Researcher: The surface this nanobody covers is a patch of helices and adjoining loops on a Death-on-curing family protein from Burkholderiales.

The target sequence is MIKYIHPVELKDIHEILTADFLDSGDPISPPGVRSTHLLESAASRQQAGFDGQLKYNTPYLNAATLCYGVCCNHPFFNGNKRTALVATLCHLDRNDLMMKSHVTQDHLYTLMVRVAGHGFRSSNKGDQSDIEVEGISRWLRDATRRINRQDKLLTYRELKSILNRYGFSLENPFGNMIDVVRQPSYRREPSERVIKIPYPRDGATASRRVVKDVREACDLTENNGIDSTMFHANERPADYFISKYRTTLRKLAQT

The starting nanobody is EVQLVESGGGLVQPGGSLRLSCAASGFNLFLADMSWVRQAPGKGLEWIGEINQFGDIKYNPSLKSLVTISRDNSKNTLYLQMNSLRAEDTATYYCTAKVTGSMGGRIRMTYWGQGTTVTVSS

This is the structural model for those sequences.
């Protein structure tokens, strides 16, 4: 199932970019949403379809149509290219895709300039927006690889750090078991054990079954807006990508 | 280490067809500007065409009807299909790659394969 970037998340990405570039030589000015309708239209491209079938039915196509929509609809007063790039990277990450190691800052810059300049357009017959989205999608497919989050195992030390962010802790080690405990919000409120799990030691690797059981017991699942990527993240994906691709983003500001 | 290895050359009769391959290693072929160039015996280099990272292809206008450039990014391989070959197509065929160098992409290094020889003769 393809996971989408919602209109509120596009707005949040734009706000993060605005704050990050505020005191730079390349501020987003003026900031903000120019047209809510264009923002919602750009985001709704991800869910376009007929009779329960998605028009953009691969993660590559779906990320590409979002990229095209934000970049070309201009839902923001400024920073549409920068917002489109970060949103695209977040969409790929949410769908377990990341850029291959050989994809440079300049490759991403060149991609976005081509998208903004309608460079994927062709003389072929058909809907030009569909032709452009297909071109973007092919580039993204060739430029990305799958992130295997299920192959990244957590130590119990790392699991403890993640759980602490969400208000849980590992307590009462006994035998080869430990309690996962919901921390109280108020003094004198008792702690609540939510699950007991196998625990050999802090440096040991927690199995995927253990991590899944913990997530379910703590309500840290997709039903509560916490997918696997968010659960394992040390920071918000947008902040990560803005930091990682700052050179690309700075160059896009000058276009 | 960037390497380009051409193959598929050989002897072919006039009117025949060949497909040349260029296997790339040490870089992702789709990220480079890739070209085919040929050199007939005793002649200068002649550009055949190029393909960029987005799949845009440009051909030498005098060869456009006779050649087709393609690539397979999953195999990191560039292809040249040649049809209706004539004696004047006898040449060594090279693939080249313009790969972004160090220091932020301003310096582009051009790499050449060793070439593959095509001889068109009855």
């Amino acid at each position: 199932m393809i996971k989408y970037i919602h209109p509120v998340e596009l707005k949040d990405i734009h706000e993060i970019l605005t704050a990050d570039f505020l005191d730079s030589g390349d501020p987003i000015s003026p900031p903000g949403v120019r047209s809510t309708h264009l923002l919602e239209s750009a985001a709704s491209r991800q869910q376009a379809g007929f009779d329960g079938q998605l028009k953009y039915n691969t993660p590559y196509l779906n990320a590409a149509t979002l990229c095209y929509g934000v970049c070309c609809n201009h839902p923001f007063f400024n920073g549409n290219k920068r917002t489109a790039l970060v949103a695209t990277l977040c969409h790929l990450d949410r769908n377990d895709l990341m850029m291959k190691s050989h994809v440079t800052q300049d490759h991403l810059y060149t991609l976005m300039v081509r998208v903004a300049g309608h460079g994927f357009r062709s003389s072929n017959k058909g809907d030009q927006s569909d032709i452009e989205v297909e071109g973007i999608s092919r580039w993204l497919r060739d430029a990305t690889r799958r992130i295997n989050r299920q192959d990244k195992l957590l130590t119990y030390r790392e699991l403890k750090s993640i759980l602490n962010r969400y208000g849980f802790s590992l307590e009462n080690p006994f035998g080869n078991m430990i309690d996962v405990v919901r921390q109280p919000s108020y003094r004198r409120e008792p702690s609540e054990r939510v699950i007991k799990i196998p625990y050999p030691r802090d440096g040991a690797t927690a199995s995927r079954r253990v991590v899944k059981d913990v997530r379910e017991a703590c309500d840290l699942t997709e039903n509560n807006g916490i997918d696997s990527t968010m659960f394992h993240a040390n920071e918000r994906p947008a902040d990560y990508f803005i930091s990682k691709y700052r050179t690309t983003l700075r160059k896009l500001a000058q276009t | 280490e960037v390497q380009l290895v051409e193959s598929g050359g050989g002897l072919v009769q006039p009117g025949g067809s060949l497909r040349l391959s260029c296997a790339a290693s040490g870089f992702n072929l789709f990220l480079a500007d890739m070209s085919w160039v040929r050199q007939a015996p005793g002649k200068g280099l002649e550009w055949i065409g190029e393909i960029n990272q987005f799949g845009d292809i440009k051909y030498n206008p005098s060869l456009k009807s006779l050649v087709t450039i393609s690539r397979d990014n999953s195999k990191n391989t560039l292809y040249l299909q040649m049809n209706s070959l004539r004696a004047e197509d006898t040449a060594t065929y090279y693939c080249t790659a313009k790969v972004t160098g160090s220091m932020g992409g301003r310096i582009r290094m051009t790499y050449w394969g060793q070439g593959t020889t095509v001889t068109v003769s009855s």

What holds them together?

Modeller: All structures and binding changes here are computed, and none has been checked by measurement. Numbering runs sequentially along each chain, not by an antibody scheme.

In the binder's CDR1, Phe30 rests against target Trp139, Asp142 and Ala143, and Leu31 against target His102, Val103 and His107. In CDR2, Phe54 nestles among target Thr110, Leu111, Arg114, Phe120 and Trp139, Gln53 hydrogen-bonds to that tryptophan, and Asp56 forms a salt bridge with that arginine. Framework Asn73 hydrogen-bonds to target Asp142.

Researcher: Taking that binder as the incumbent, should I prioritize Asn28 to Lys?

Modeller: No, predicted binding falls. This CDR1 asparagine only grazes target His102, and the mutant has no reliable pose, so the contacts leave the loss unexplained.

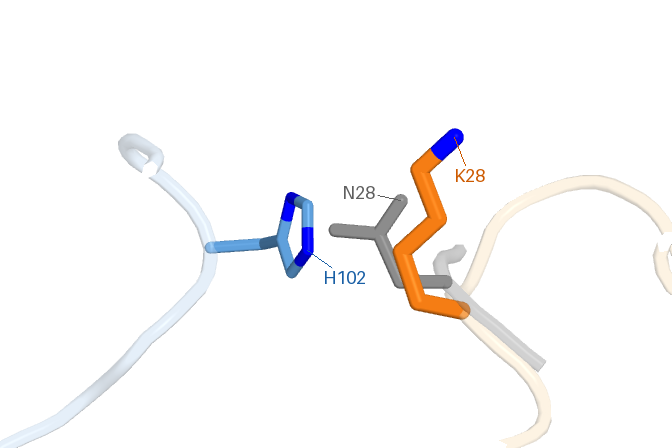
Binder Asn28 to Lys beside target His102, with the old side chain gray, the new one orange and target residues blue. Dashes in these pictures mark polar contacts in a single prediction; the text counts only contacts that most of the models share.

Researcher: Any binding benefit from Asp56 to Phe?

Modeller: None, it is a predicted liability. The mutant cannot be placed with confidence, but an uncharged ring cannot keep the salt bridge to target Arg114, which is the likely cost.

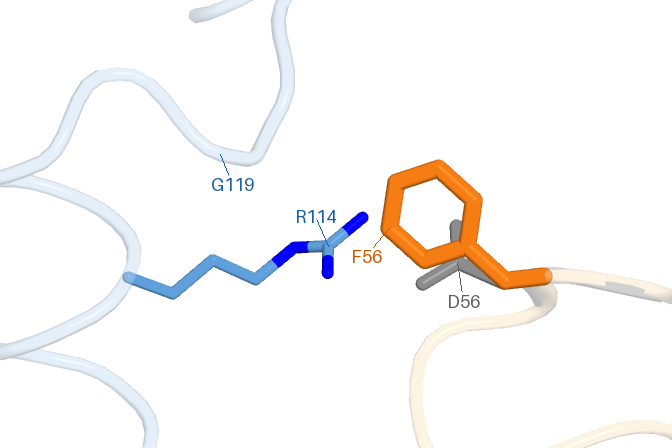
Binder Asp56 to Phe, superposed near target Arg114 and Gly119.

Researcher: Is Asp56 to Trp expected to enhance or reduce affinity?

Modeller: It is expected to reduce it. The pose is again uncertain. Aromatic rings can stack against arginine, but target Arg114 seems better served here by a negative charge.

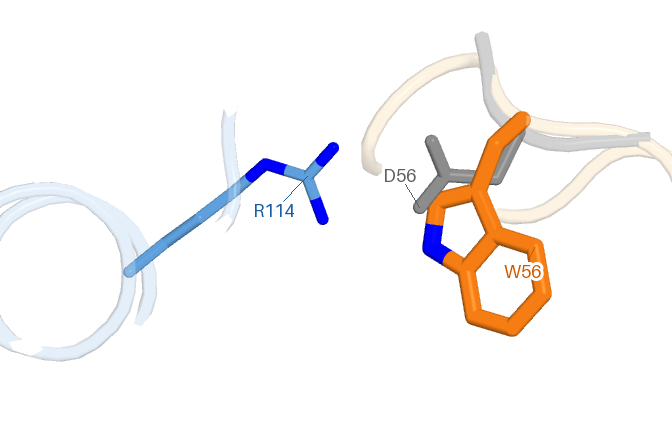
Binder Asp56 to Trp, superposed near target Arg114.

Researcher: Does binding go down after Phe54 to Leu?

Modeller: Yes, it goes down in the prediction. No dependable pose emerges. Leucine is hydrophobic but smaller, and probably cannot fill the ring's place between target Leu111, Phe120 and Trp139.

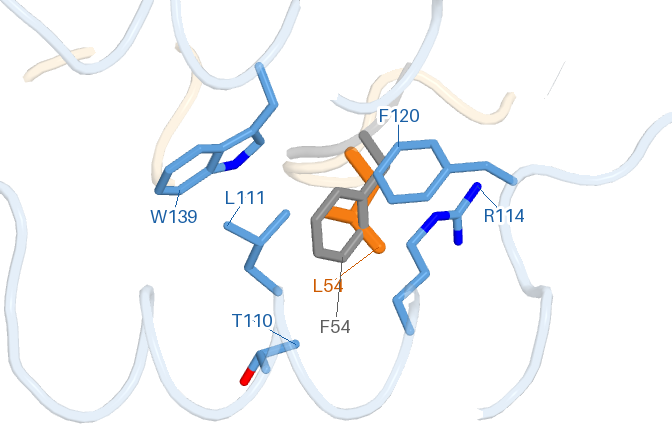
Binder Phe54 to Leu, superposed among target Thr110, Leu111, Arg114, Phe120 and Trp139.

Researcher: Does Gln53 to Ile count as a gain-of-binding mutation?

Modeller: No, modelled binding is about level, and the incumbent stays. The hydrogen bond to target Trp139 gives way to light contact with it and target His107, suggesting that this bond is replaceable.

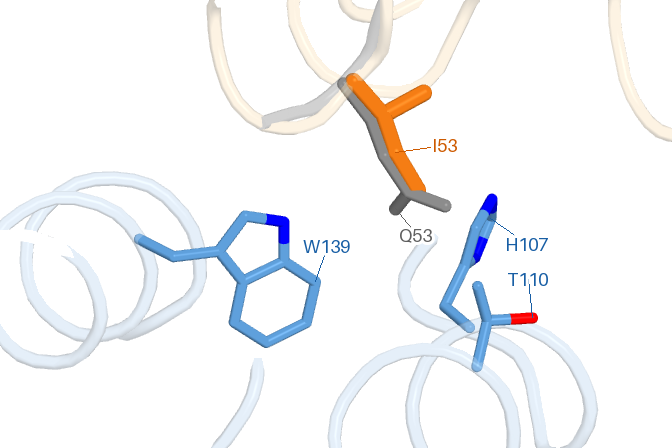
Binder Gln53 to Ile near target His107, Thr110 and Trp139.

Researcher: Does Phe30 to Leu make the association less stable?

Modeller: Yes, it is predicted to be less stable. The mutant's placement is unresolved, but a broad ring plausibly covers target Trp139, Asp142 and Ala143 better than a branched chain does.

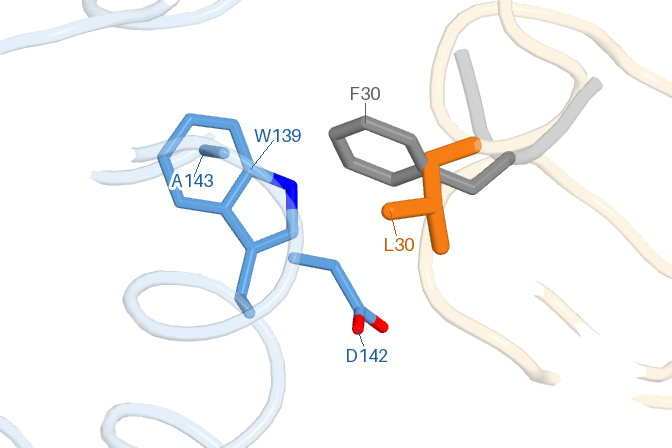
Binder Phe30 to Leu, superposed against target Trp139, Asp142 and Ala143.

Researcher: Should Gln53 to Asn be high on my list to make?

Modeller: No, move it down, since computed binding falls. There is no trustworthy pose. The shorter amide may not reach target Trp139, yet isoleucine gives up that hydrogen bond harmlessly, so its loss alone is no explanation.

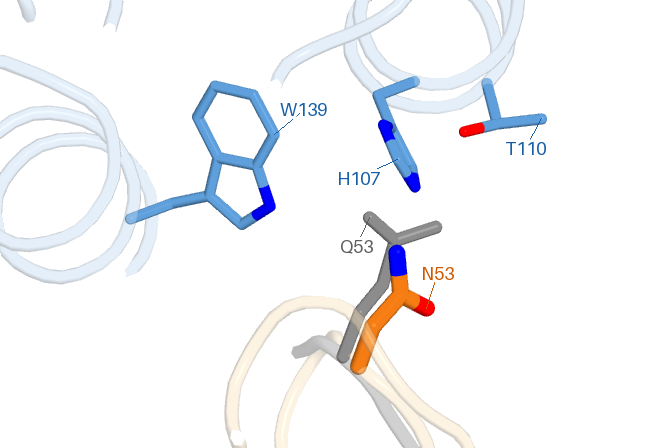
Binder Gln53 to Asn near target His107, Thr110 and Trp139.

Researcher: Is there anything to gain from Phe54 to Ile?

Modeller: No, it is expected to hurt binding. Like leucine, isoleucine yields no settled pose. The hollow beside target Phe120 and Trp139 apparently needs the ring's size or flatness as well as its hydrophobicity.

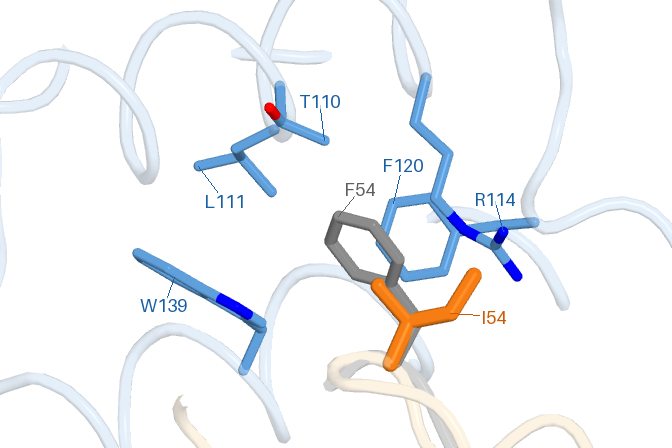
Binder Phe54 to Ile, superposed among target Thr110, Leu111, Arg114, Phe120 and Trp139.

Researcher: Would Met103 to Asp raise or lower affinity?

Modeller: It is expected to raise it, and this mutant becomes the incumbent. The mutation swaps a flexible hydrophobic chain in CDR3 for a short acid. Neither touches the target consistently, so direct contacts do not account for the gain.

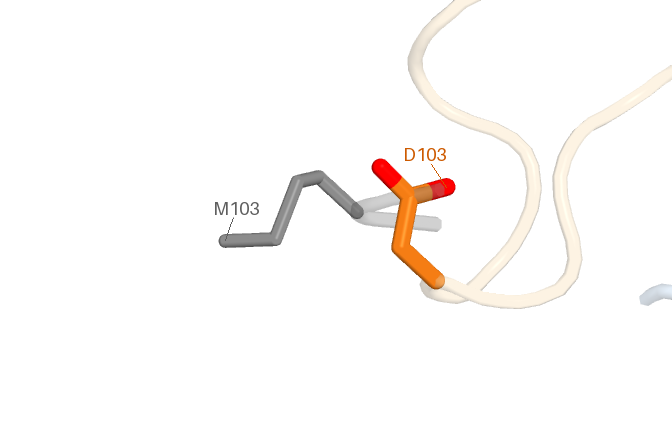
Binder Met103 to Asp, superposed, with no target residue near enough to draw.

Researcher: With Asp103 in place, does binding drop after Asn28 to Leu?

Modeller: No, predicted binding rises instead, and Leu28 is carried forward. Where asparagine only brushes target Lys100 and His102, leucine lies snugly against both. Covering the lysine's hydrocarbon stem and the histidine ring may outweigh the accompanying loss of a hydrogen bond between binder Leu31's backbone and target His107.

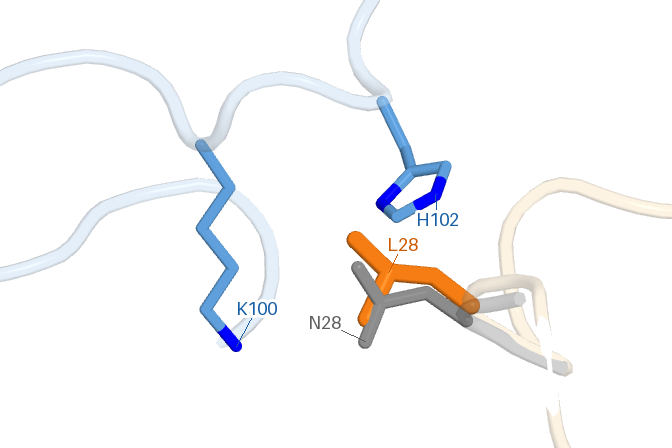
Binder Asn28 to Leu beside target Lys100 and His102.

Researcher: Should Gly104 to Asp be considered a gain-of-binding mutation?

Modeller: Yes, it gains predicted binding and joins Leu28 and Asp103 in the incumbent. This CDR3 glycine skims target Asp106, while the aspartate also lightly touches target Thr247 and Lys251. Next door, binder Asp103 gains hydrogen bonds to target Gln105, including one between backbones. Replacing flexible glycine may steady the loop, and the lysine's positive charge may help.

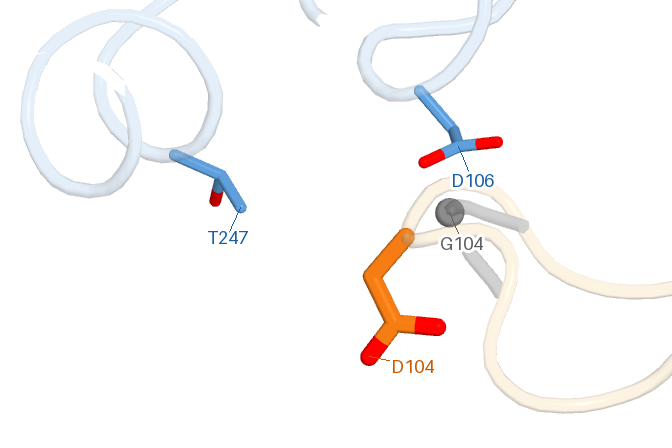
Binder Gly104 to Asp near target Asp106 and Thr247.

Researcher: On this incumbent, does Phe54 to Leu destabilize the association?

Modeller: Yes, the modelled association is less stable. Of the ring's target partners, leucine keeps only Arg114. The binder also loses Asp56's salt bridge, Gln53's hydrogen bond and Leu31's contact with target His102, though its Gly26 backbone gains a hydrogen bond to that histidine. The ring appears to seat its neighbours too.

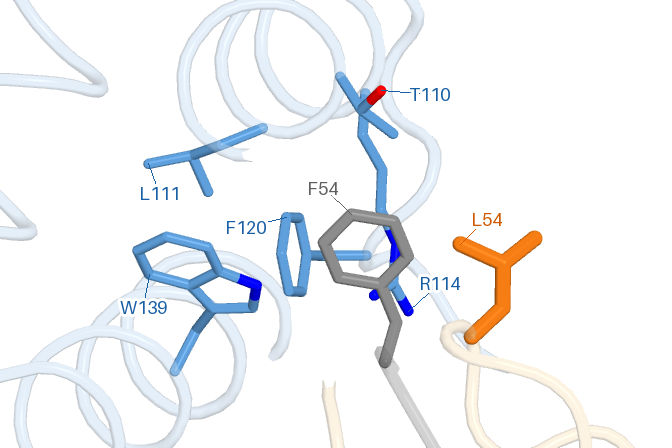
Binder Phe54 to Leu among target Thr110, Leu111, Arg114, Phe120 and Trp139.

Researcher: Does Phe30 to Val deserve priority?

Modeller: No, binding is predicted to fall. Valine still meets target Trp139 and Asp142 but no longer Ala143. Together with the leucine mutant, this suggests that the position needs phenylalanine's reach.

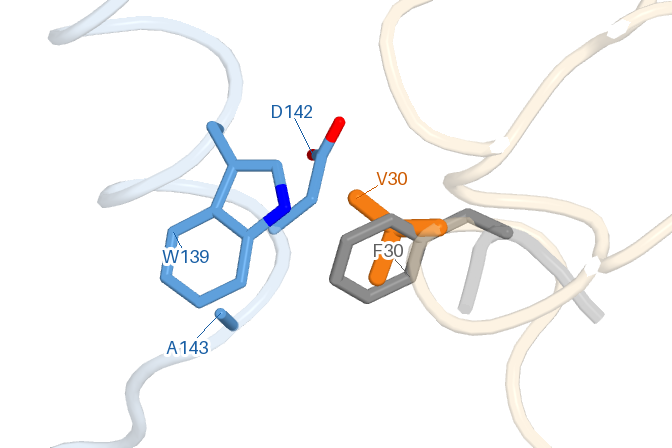
Binder Phe30 to Val against target Trp139, Asp142 and Ala143.

Researcher: Does Phe54 to Asp bring any benefit?

Modeller: None, and the predicted loss is large. Aspartate forms a salt bridge with target Arg114, but binder Asp56 loses its own, and the ring's other contacts vanish. Binder Gln53 also loses its bond to target Trp139, and binder Leu31 its contact with target His102. A charge is probably costly in so hydrophobic a site.

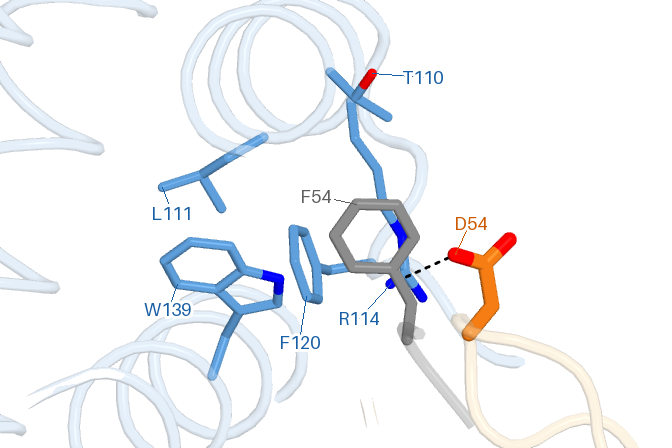
Binder Phe54 to Asp among target Thr110, Leu111, Arg114, Phe120 and Trp139.

Researcher: Is Gly105 to Arg likely to enhance affinity or reduce it?

Modeller: A reduction is expected. This CDR3 glycine grazes target Asp106, whereas arginine finds no lasting partner. Binder Asp103 loses its backbone-to-backbone hydrogen bonds with target Gln105 and Asp106, and binder Arg106 comes close to target Lys251. The loop may be shifting into a shape that brings like charges together.

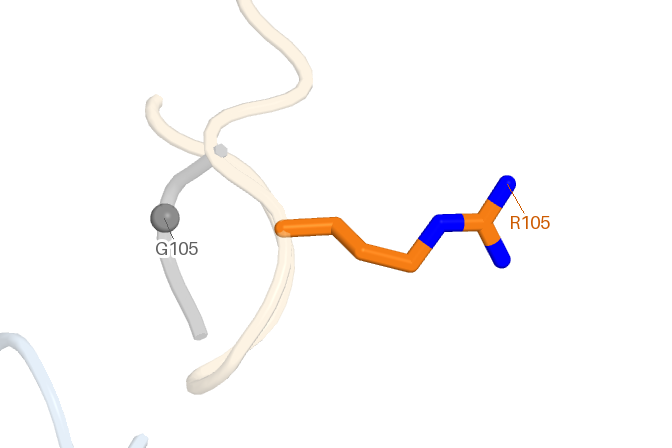
Binder Gly105 to Arg, superposed, with no target residue near enough to draw.

Researcher: Does binding decline with Leu28 to Asn?

Modeller: Yes, computed binding declines, so leucine stays. Close contact with target Lys100 and His102 shrinks to a faint touch on the histidine, supporting the idea that leucine's packing matters.

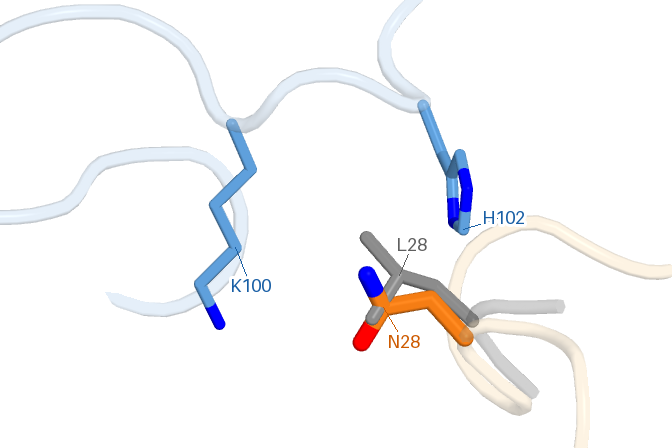
Binder Leu28 to Asn beside target Lys100 and His102.

Researcher: Which design ranks best overall?

Modeller: The one combining Asn28 to Leu, Met103 to Asp and Gly104 to Asp. Its predicted binding is far better than the starting design's, and its interface is modelled with confidence.

Its sequence is EVQLVESGGGLVQPGGSLRLSCAASGFLLFLADMSWVRQAPGKGLEWIGEINQFGDIKYNPSLKSLVTISRDNSKNTLYLQMNSLRAEDTATYYCTAKVTGSDDGRIRMTYWGQGTTVTVSS

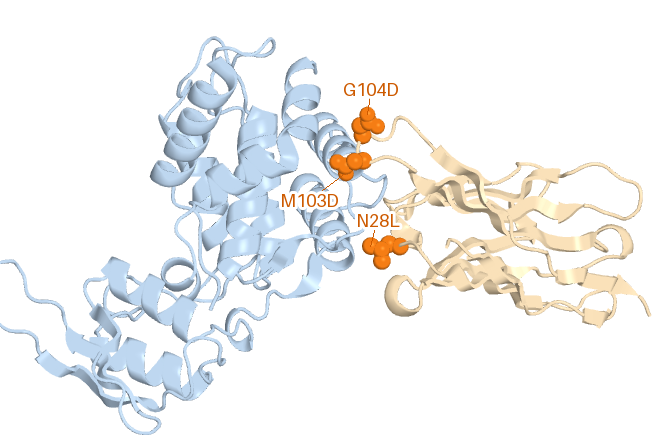
The whole final complex, with the target pale blue, the binder pale orange and side chains that differ from the start as orange spheres.

Researcher: What does this target want from a binder?

Modeller: The predictions favor aromatic rings at binder positions 30 and 54, both against target Trp139, with leucines at 28 and 31 covering the loop around target His102. Around that core they favor an acid at binder position 56 for target Arg114, and binder Asn73 keeps its hydrogen bond to target Asp142. Binder position 53 accepts glutamine or isoleucine. In CDR3, they favor aspartates at 103 and 104 followed by glycine, with the backbone pairing against target Gln105 and Asp106.

On the binder, the predictions argue against smaller aliphatic replacements for either phenylalanine, aromatics at 56, lysine or asparagine at 28, asparagine at 53, arginine at 105 and, most strongly, aspartate at 54.